Side-chain replacements in a minibinder against a Marinomonas sugar epimerase/dehydratase

The surface this binder covers comprises a hydrophobic stretch of N-terminal helix, an aromatic patch around the start of another helix, and a loop bearing a tryptophan among charged residues. It belongs to a nucleoside-diphosphate sugar epimerase/dehydratase from Marinomonas. All structures and binding outcomes here are computed rather than measured.

The target sequence, possibly a single domain of the protein, is: MSIFRFVKYVITKTKMAHTHSSKKIIVNGVDYPSFNLASELQRSGDYDIIAFIDEEPWSNKTELLGATLHYPSDISALIYRYDVDAVITFDQTPPFFSAPLLKEINDTKASLVSLNKDDTLKKHLNAITSKLTQDSG

The starting design, a helical minibinder of 86 residues, is: PDYREAVRELREAALETIREGERAGAPREVIERLRRYREELAEAYEAFVRSGGGPEEEEALPEAAYNVDLALEKLKNAIEEARARQ

The two are predicted to dock like this:
């Protein structure tokens, strides 16, 4: 299997039909760690990826895992339009979200889940699951 | 899996798209990002070969290919936009 087809196969295969209620999430970042985390979340069947956030989408047509890339300024509108449950982000210096944007997100019903980029994928998945199942339970 | 053919195909597609982007006047930053990732994919594959298929080198290939694939799609979209303005 070619690497080109491997990447496309992974992208298309992880878009699966789900038969139960899914938490809706926005993933902040389009680098491979962000993609890989989103892929594993989608594969679990418990999460629906609404959008990826990218400072340089260069087009509204680019997709990852069936979701389009959007500017950070779109986050609040997406949360309201699609009833998003959480925004997933990796900690960084300087912080990714400006103070006004962070306040805008915090004024919504969505949870902001901040992850340490040095943690393992397993730890990232556990943090998200713990945060979102707490809210339901 | 046969990574040689896949890497060659992806790098060829990237080069063709870079040339098309230059002709269409796509943003230089988008073109240069794909060019950089294209070279990084070659470097990752060469490291994989030199290691005799080492596990760390094998694990790096999907990330390198992902970076090329995403940058390639962005450049294709930028080319479409540049042509629509002409």
């Amino acid at each position: 299997m070619s690497i080109f087809r491997f990447v496309k196969y992974v992208i298309t295969k992880t878009k699966m039909a789900h038969t139960h209620s899914s938490k809706k999430i926005i993933v902040n970042g389009v680098d491979y760690p962000s993609f890989n985390l989103a892929s594993e979340l989608q594969r679990s069947g418990d999460y629906d990826i609404i959008a990826f956030i990218d400072e340089e989408p260069w087009s509204n047509k680019t997709e990852l895992l069936g979701a389009t890339l959007h500017y950070p300024s779109d986050i609040s509108a997406l949360i309201y339009r699609y009833d998003v449950d959480a925004v997933i982000t990796f900690d960084q210096t300087p912080p990714f979200f400006s103070a006004p944007l962070l306040k805008e997100i915090n004024d919504t019903k969505a949870s902001l889940v901040s992850l340490n980029k040095d943690d393992t994928l397993k730890k990232h998945l556990n943090a998200i699951t713990s945060k979102l199942t707490q809210d339901s339970g | 899996p046969d990574y040689r053919e896949a890497v060659r195909e992806l790098r060829e597609a990237a080069l063709e798209t870079i040339r098309e982007g230059e002709r269409a006047g796509a943003p230089r930053e988008v073109i240069e990002r794909l060019r950089r990732y294209r070279e990084e994919l070659a470097e990752a594959y060469e490291a994989f070969v030199r290691s005799g298929g080492g596990p760390e080198e094998e694990e790096a290939l999907p990330e390198a290919a992902y970076n090329v694939d995403l940058a390639l799609e962005k450049l294709k979209n930028a080319i479409e936009e540049a042509r629509a303005r002409q």

Binder helix 1 meets target I3 and F4, helix 2 reaches target E56 and W58, and helix 3 spans the site. Each variant is made from the incumbent, the best design so far, and its replacements are carried forward only if it becomes the new incumbent.

Y66F+E81S alters binder Y66, which hydrogen-bonds to the target's V30 backbone and lies against its D31, Y32, F35 and L64, and E81, which grazes target W58. The pair leaves predicted binding about unchanged. F66 keeps the packing and S81 rests on target W58, suggesting that the ring matters more than its hydroxyl.

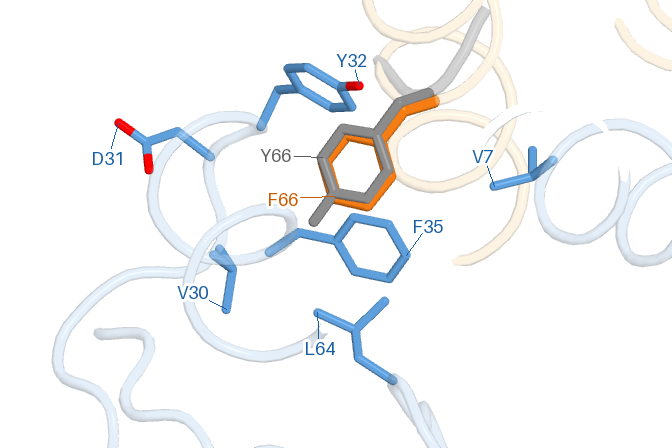
Y66F among target V30, Y32 and F35, with the old side chain gray, the new one orange and target residues blue. In every panel, a dashed line is a polar contact in that particular model; only those that persist from model to model count as bonds in the text.

In L10W+P62F, the outgoing leucine touches target F4 and the proline only brushes target V7 and Y32. Introducing both is predicted to raise binding, and this variant becomes the incumbent. W10 covers target I3 and F4, F62 meets target F6, and binder E59 gains packing and a hydrogen bond with target Y32. The larger rings plausibly bury more hydrophobic surface, though neither can be credited alone.

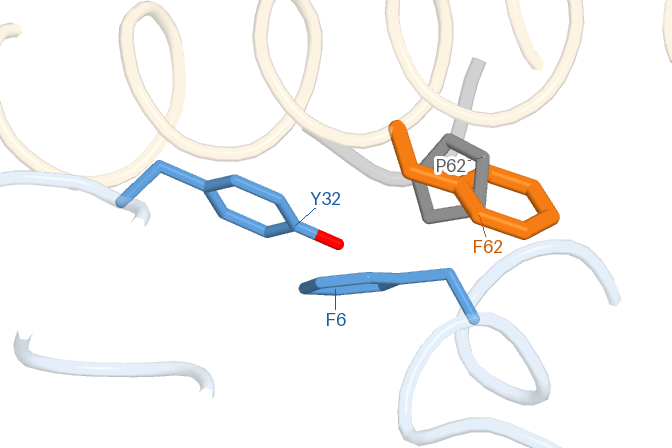
P62F beside target F6 and Y32.

P27Y+E63L replaces a loop proline lying on target W58 and a glutamate lying on target Y32. Within the binding region, these changes strongly disfavor predicted binding. The binder can no longer be placed reliably, so there are no contacts to explain the loss.

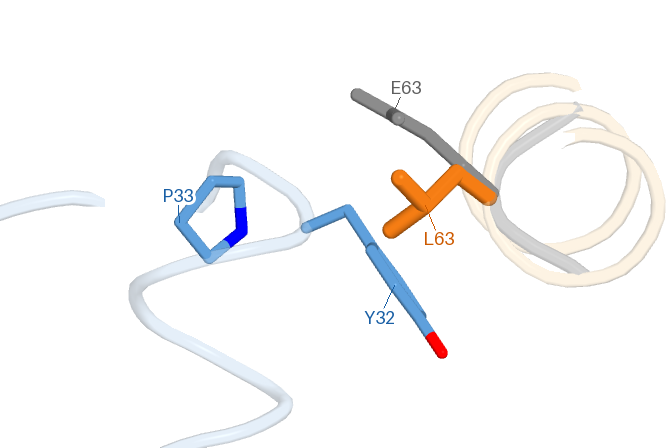
E63L, superposed on the earlier pose, with target Y32 and P33.

A6D+A65N changes binder A6, which touches target I3, and A65, which has no persistent partner. Carrying both, the binder is expected to bind more strongly than the incumbent and succeeds it. D6 and N65 each contact target F6, perhaps because they reach further than alanine.

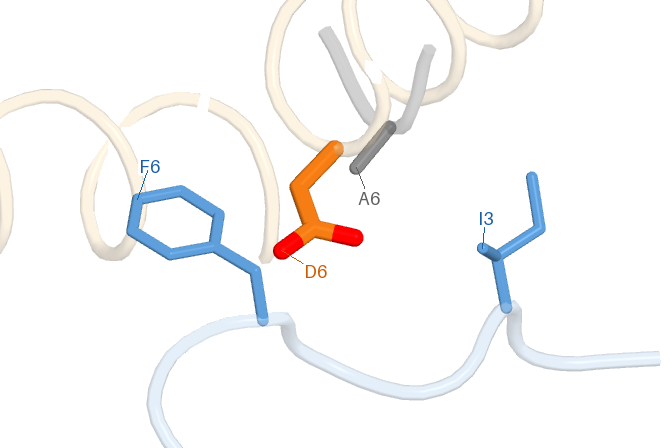
A6D near target I3 and F6.

V30I+R33Y+N65V alters binder V30 on target W58, R33 in a salt bridge with target E56, and N65 on target F6. Modelled in complex, this variant appears a far weaker binder. The pose shifts, I30 and Y33 lack stable contacts, V65 skims target I3, and binder P27, N77 and A78 lose contacts with target W58. Removing the salt bridge may help release that loop.

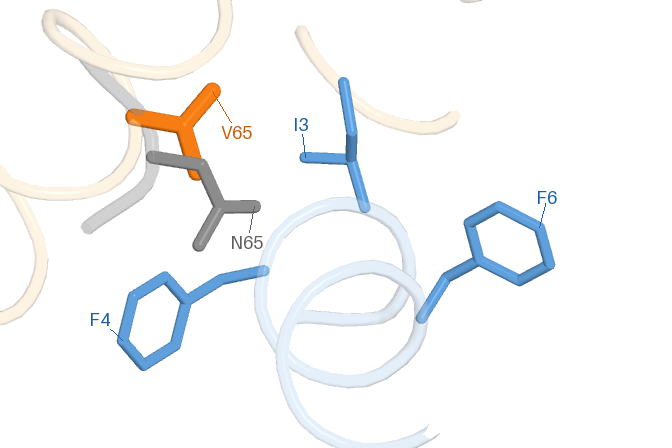
N65V with target I3, F4 and F6.

E59L+L70I exchanges the glutamate hydrogen-bonded to target Y32 and the leucine on target V30. In brief, the prediction is far worse. I70 still touches target V30 and binder E9 gains target M1, but L59 leaves target Y32, making the lost glutamate contact the likelier cause.

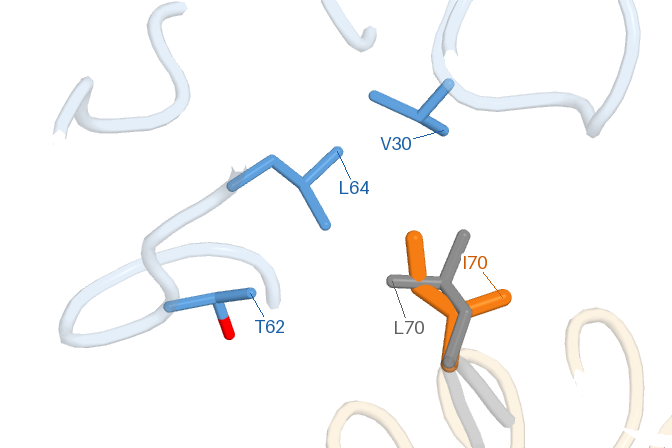
L70I with target V30, T62 and L64.

Y66W+L70V+E80N changes the tyrosine in the aromatic patch, the leucine on target V30 and a glutamate paired with target K61. The combination weakens predicted binding. W66 retains the backbone hydrogen bond, but the binder shifts, bringing V70 to target W58 and leaving N80 without a salt bridge. Despite new contacts along helix 3, binder P27, V30 and R33 lose their hold on the target loop, which may explain the decline.

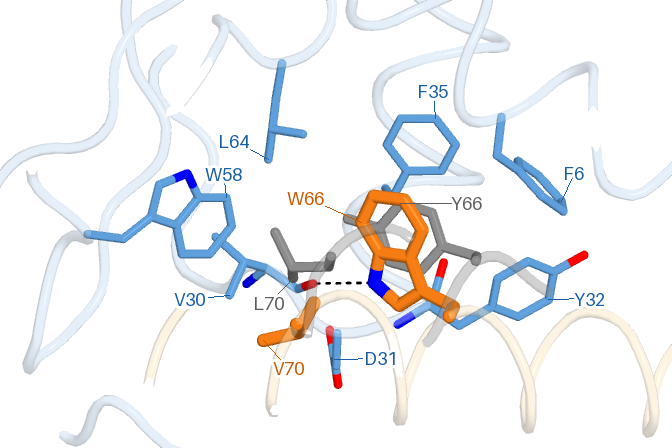
Y66W and L70V with target V30, Y32, F35 and W58.

L61F+Y66F revisits the tyrosine bonded to the target's V30 backbone, along with a leucine that grazes target F6. Introducing them is expected to leave binding essentially intact. F61 finds no lasting partner, while F66 preserves the aromatic packing, again implying that the hydroxyl is dispensable.

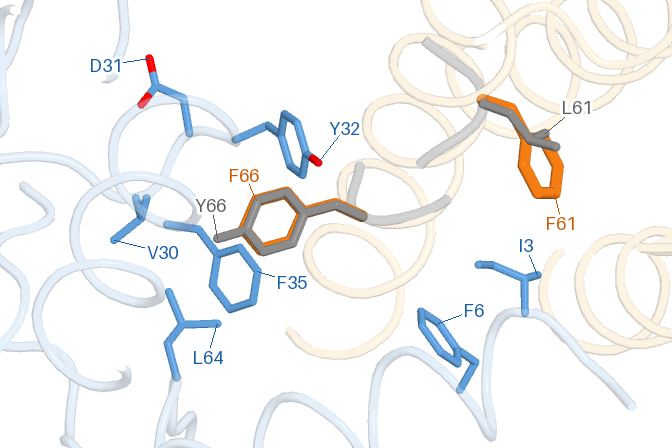
Y66F and L61F with target F6, V30, Y32 and F35.

V30L+F62V+N65E replaces binder V30 on target W58, F62 on target F6 and V7, and N65 on target F6. Together these favor predicted binding, giving a new incumbent. L30 stays on target W58, V62 spans target F6 and Y32, and E65 stays on target F6. A closer fit is possible, but the contacts do not clearly explain the gain: some elsewhere disappear, and binder E29 approaches the like-charged target E56.

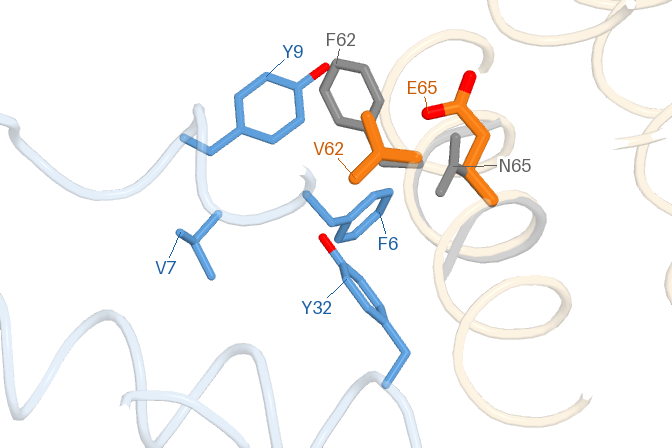
F62V and N65E with target F6, V7 and Y32.

E9I+E59R+E73N removes the glutamate bonded to target Y32, together with binder E9 and E73, which lightly touch target M1 and T62 respectively. With these, the design is predicted to be a weaker binder than the incumbent. I9 and N73 remain peripheral, whereas R59 disengages, which points again to the bond with target Y32.

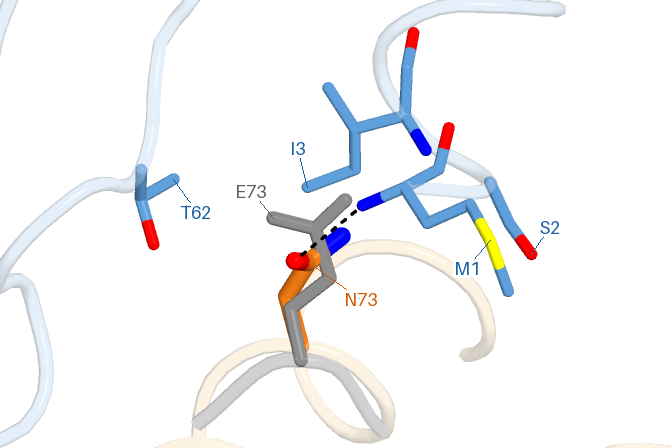
E73N near target S2 and T62.

D6E+Y66I alters binder D6, now without a steady partner, and Y66, which lies against target F6, D31, Y32 and F35. The modelled variant seems a much weaker binder. No dependable pose emerges, although a beta-branched isoleucine is plausibly a poor substitute for a flat ring.

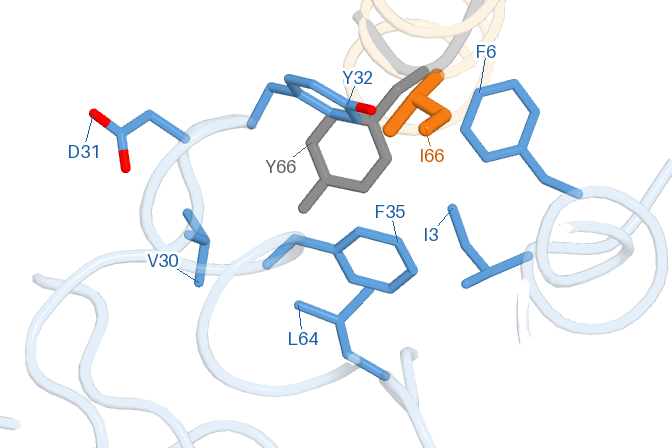
Y66I, superposed on the earlier pose, with target F6, Y32 and F35.

K74L+A78S changes residues that both touch target W58, the lysine also pairing with target D54 and E56. In a word, the prediction is worse. S78 keeps its contact, but L74 merely rests on target S59, suggesting that this acidic loop prefers a positive partner.

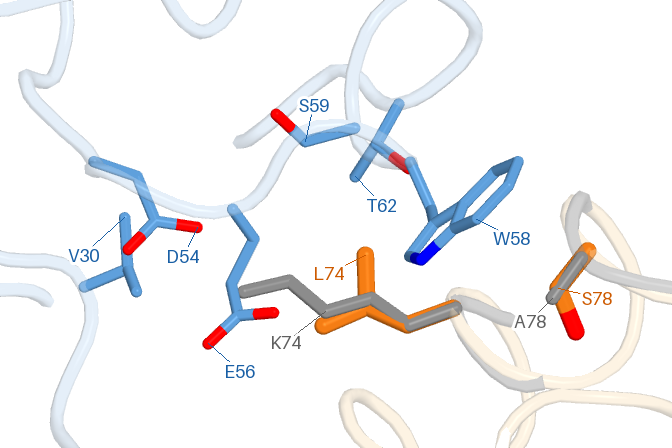
K74L and A78S with target D54, E56, W58 and S59.

R33Y+E65L+E81T replaces the arginine paired with target E56, a glutamate on target F6 and another at the edge of target W58. The set greatly weakens computed binding. L65 maintains its contact, but Y33 and T81 have no stable partners, binder K74 loses target E56, and binder N77 loses its bond to the target's W58 backbone. Both variants containing R33Y thus loosen this loop, implicating the arginine without isolating it.

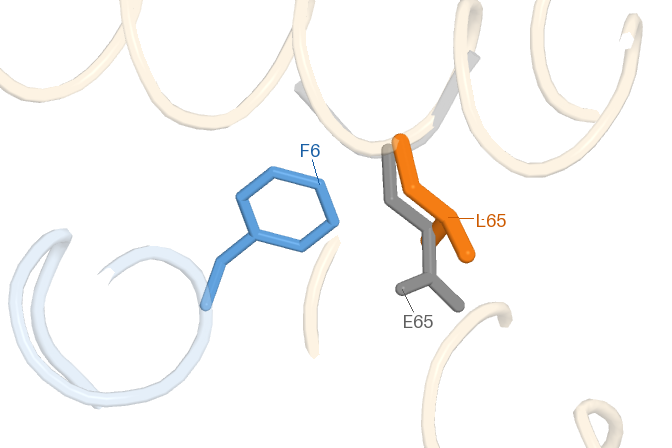
E65L against target F6.

E63R+Y66T changes the glutamate on target Y32 and the tyrosine spanning the aromatic patch. Introducing them is predicted to lower binding sharply. In a shifted pose, R63 still meets target Y32, but T66 reaches only target Y32 and F35, probably being too small to cover the patch.

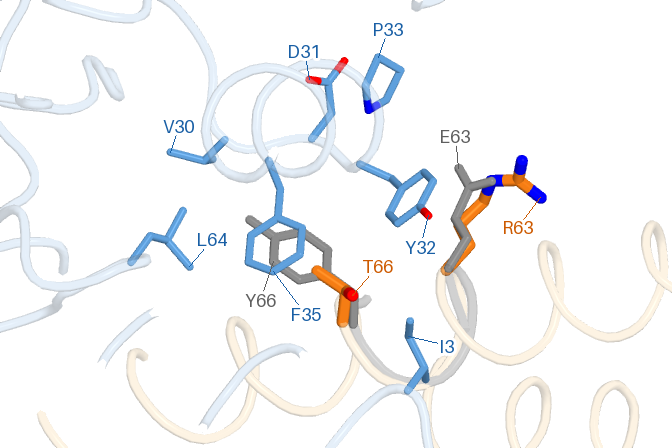
Y66T and E63R with target D31, Y32 and F35.

P27Y+Y66V substitutes the proline on target W58 and the same central tyrosine. At the modelled interface, the pair heavily disfavors binding. Y27 still touches target W58, whereas V66 retains only target F35 and binder E59 loses its hydrogen bond to target Y32. This is consistent with a need for a ring at binder position 66.

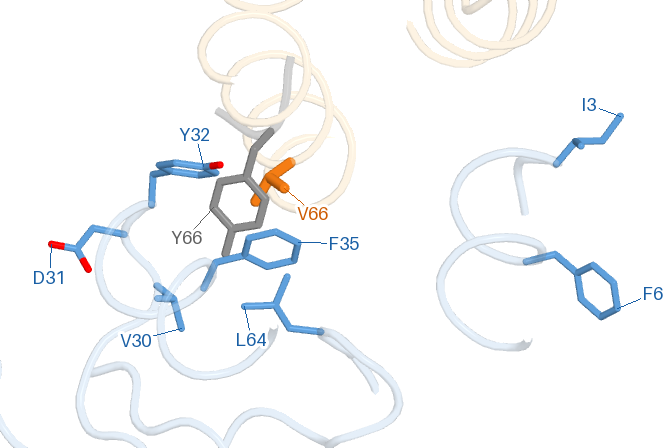
Y66V with target F6, D31, Y32 and F35.

E29T+E63I removes the glutamate close to target E56 and the one lying on target Y32. Carrying these, the binder is expected to be far weaker than the incumbent. T29 makes no lasting contact and I63 keeps its partner, but the pose moves, separating binder E59 from target Y32 and binder K74 from target W58. Those losses apparently outweigh any relief of charge repulsion.

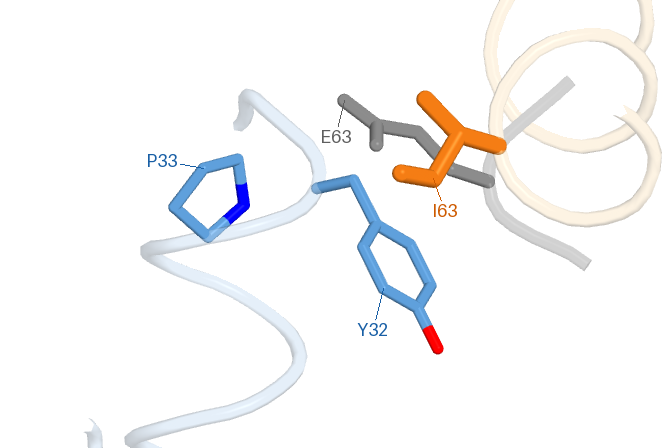
E63I beside target Y32 and P33.

E29L+E59I again changes the glutamate near target E56, now with the one bonded to target Y32. In the modelled complex, this variant looks much weaker. L29 reaches target W58 in a displaced pose, but binder P27 and N77 lose that tryptophan and I59 disengages. The missing glutamate at position 59 is once more a plausible contributor.

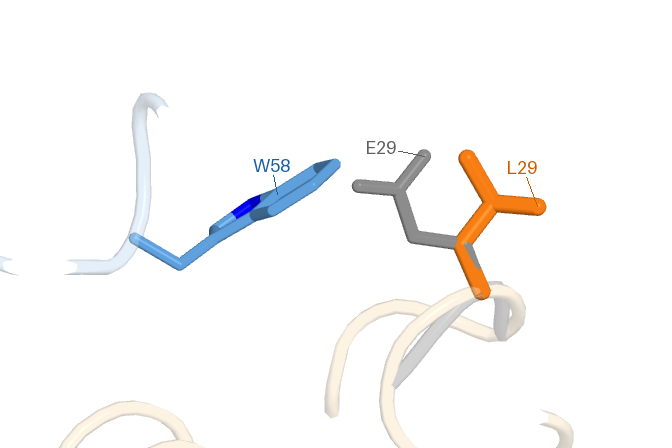
E29L near target W58, with the old binder superposed on the new pose.

L30V+V62H changes the leucine on target W58 and the valine on target F6 and Y32. The computed verdict, in a word, is worse. Binder V30 still touches target W58 and Y66 regains packing on target V30, while H62 only skims target Y32. Looser packing at either replaced position could be responsible.

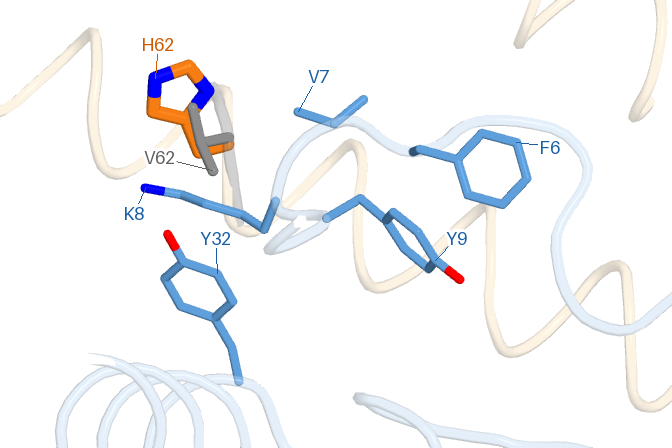
V62H with target F6, V7 and Y32.

D6P+V62N replaces an aspartate without stable contacts and the same valine on target F6 and Y32. The pair leaves predicted binding about unchanged. P6 remains unengaged and N62 only brushes target Y32. Packing at binder position 62 therefore seems dispensable, so the preceding loss may reflect the shorter residue at 30 or something particular to histidine.

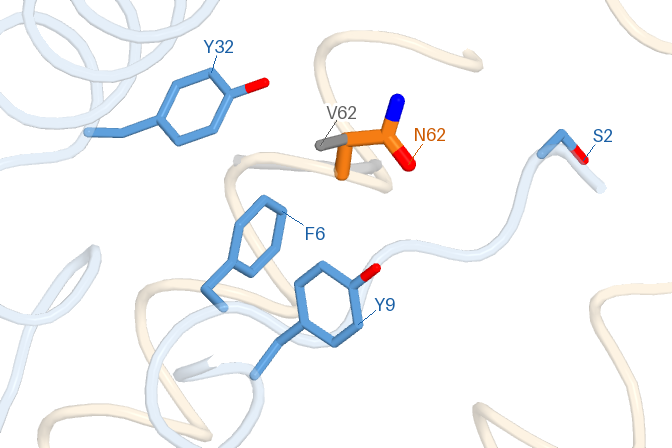
V62N with target F6, Y9 and Y32.

The best design overall is the incumbent established by V30L+F62V+N65E. It differs from the start by A6D+L10W+V30L+P62V+A65E and is predicted to bind far better, with a confidently modelled interface.

Its sequence is: PDYREDVREWREAALETIREGERAGAPRELIERLRRYREELAEAYEAFVRSGGGPEEEEALVEAEYNVDLALEKLKNAIEEARARQ

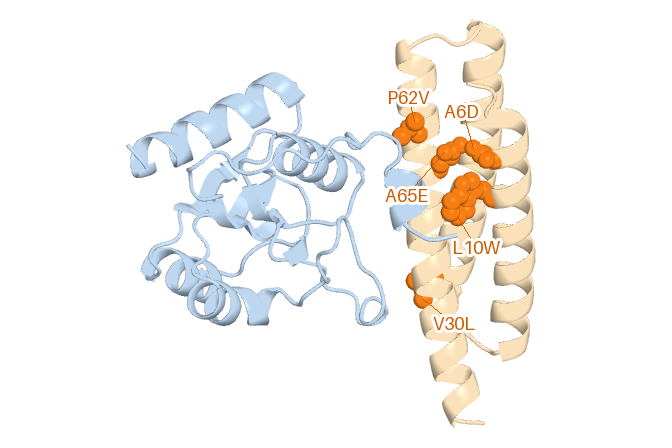
The final complex, with the target pale blue, the binder pale orange and side chains that differ from the start as orange spheres.

For the target's aromatic patch, the predictions favor tyrosine or phenylalanine at binder position 66, with glutamates at 59 and 63 against target Y32. For its loop, they favor binder R33 and K74 opposite the acidic residues, and binder P27, L30, N77 and A78 around target W58. Binder L70 on target V30 and E80 paired with target K61 complete this arrangement. Near the target's N-terminal helix, binder W10 and asparagine or glutamate at 65 accompany predicted gains, while binder positions 6 and 62 accept varied side chains.

The predictions disfavor beta-branched residues at binder position 66, loss of the positive charges at 33 and 74, and hydrophobic or positive replacements at 59 and 63. Because every variant combines replacements, these preferences are inferences, and they are firmest where different combinations agree.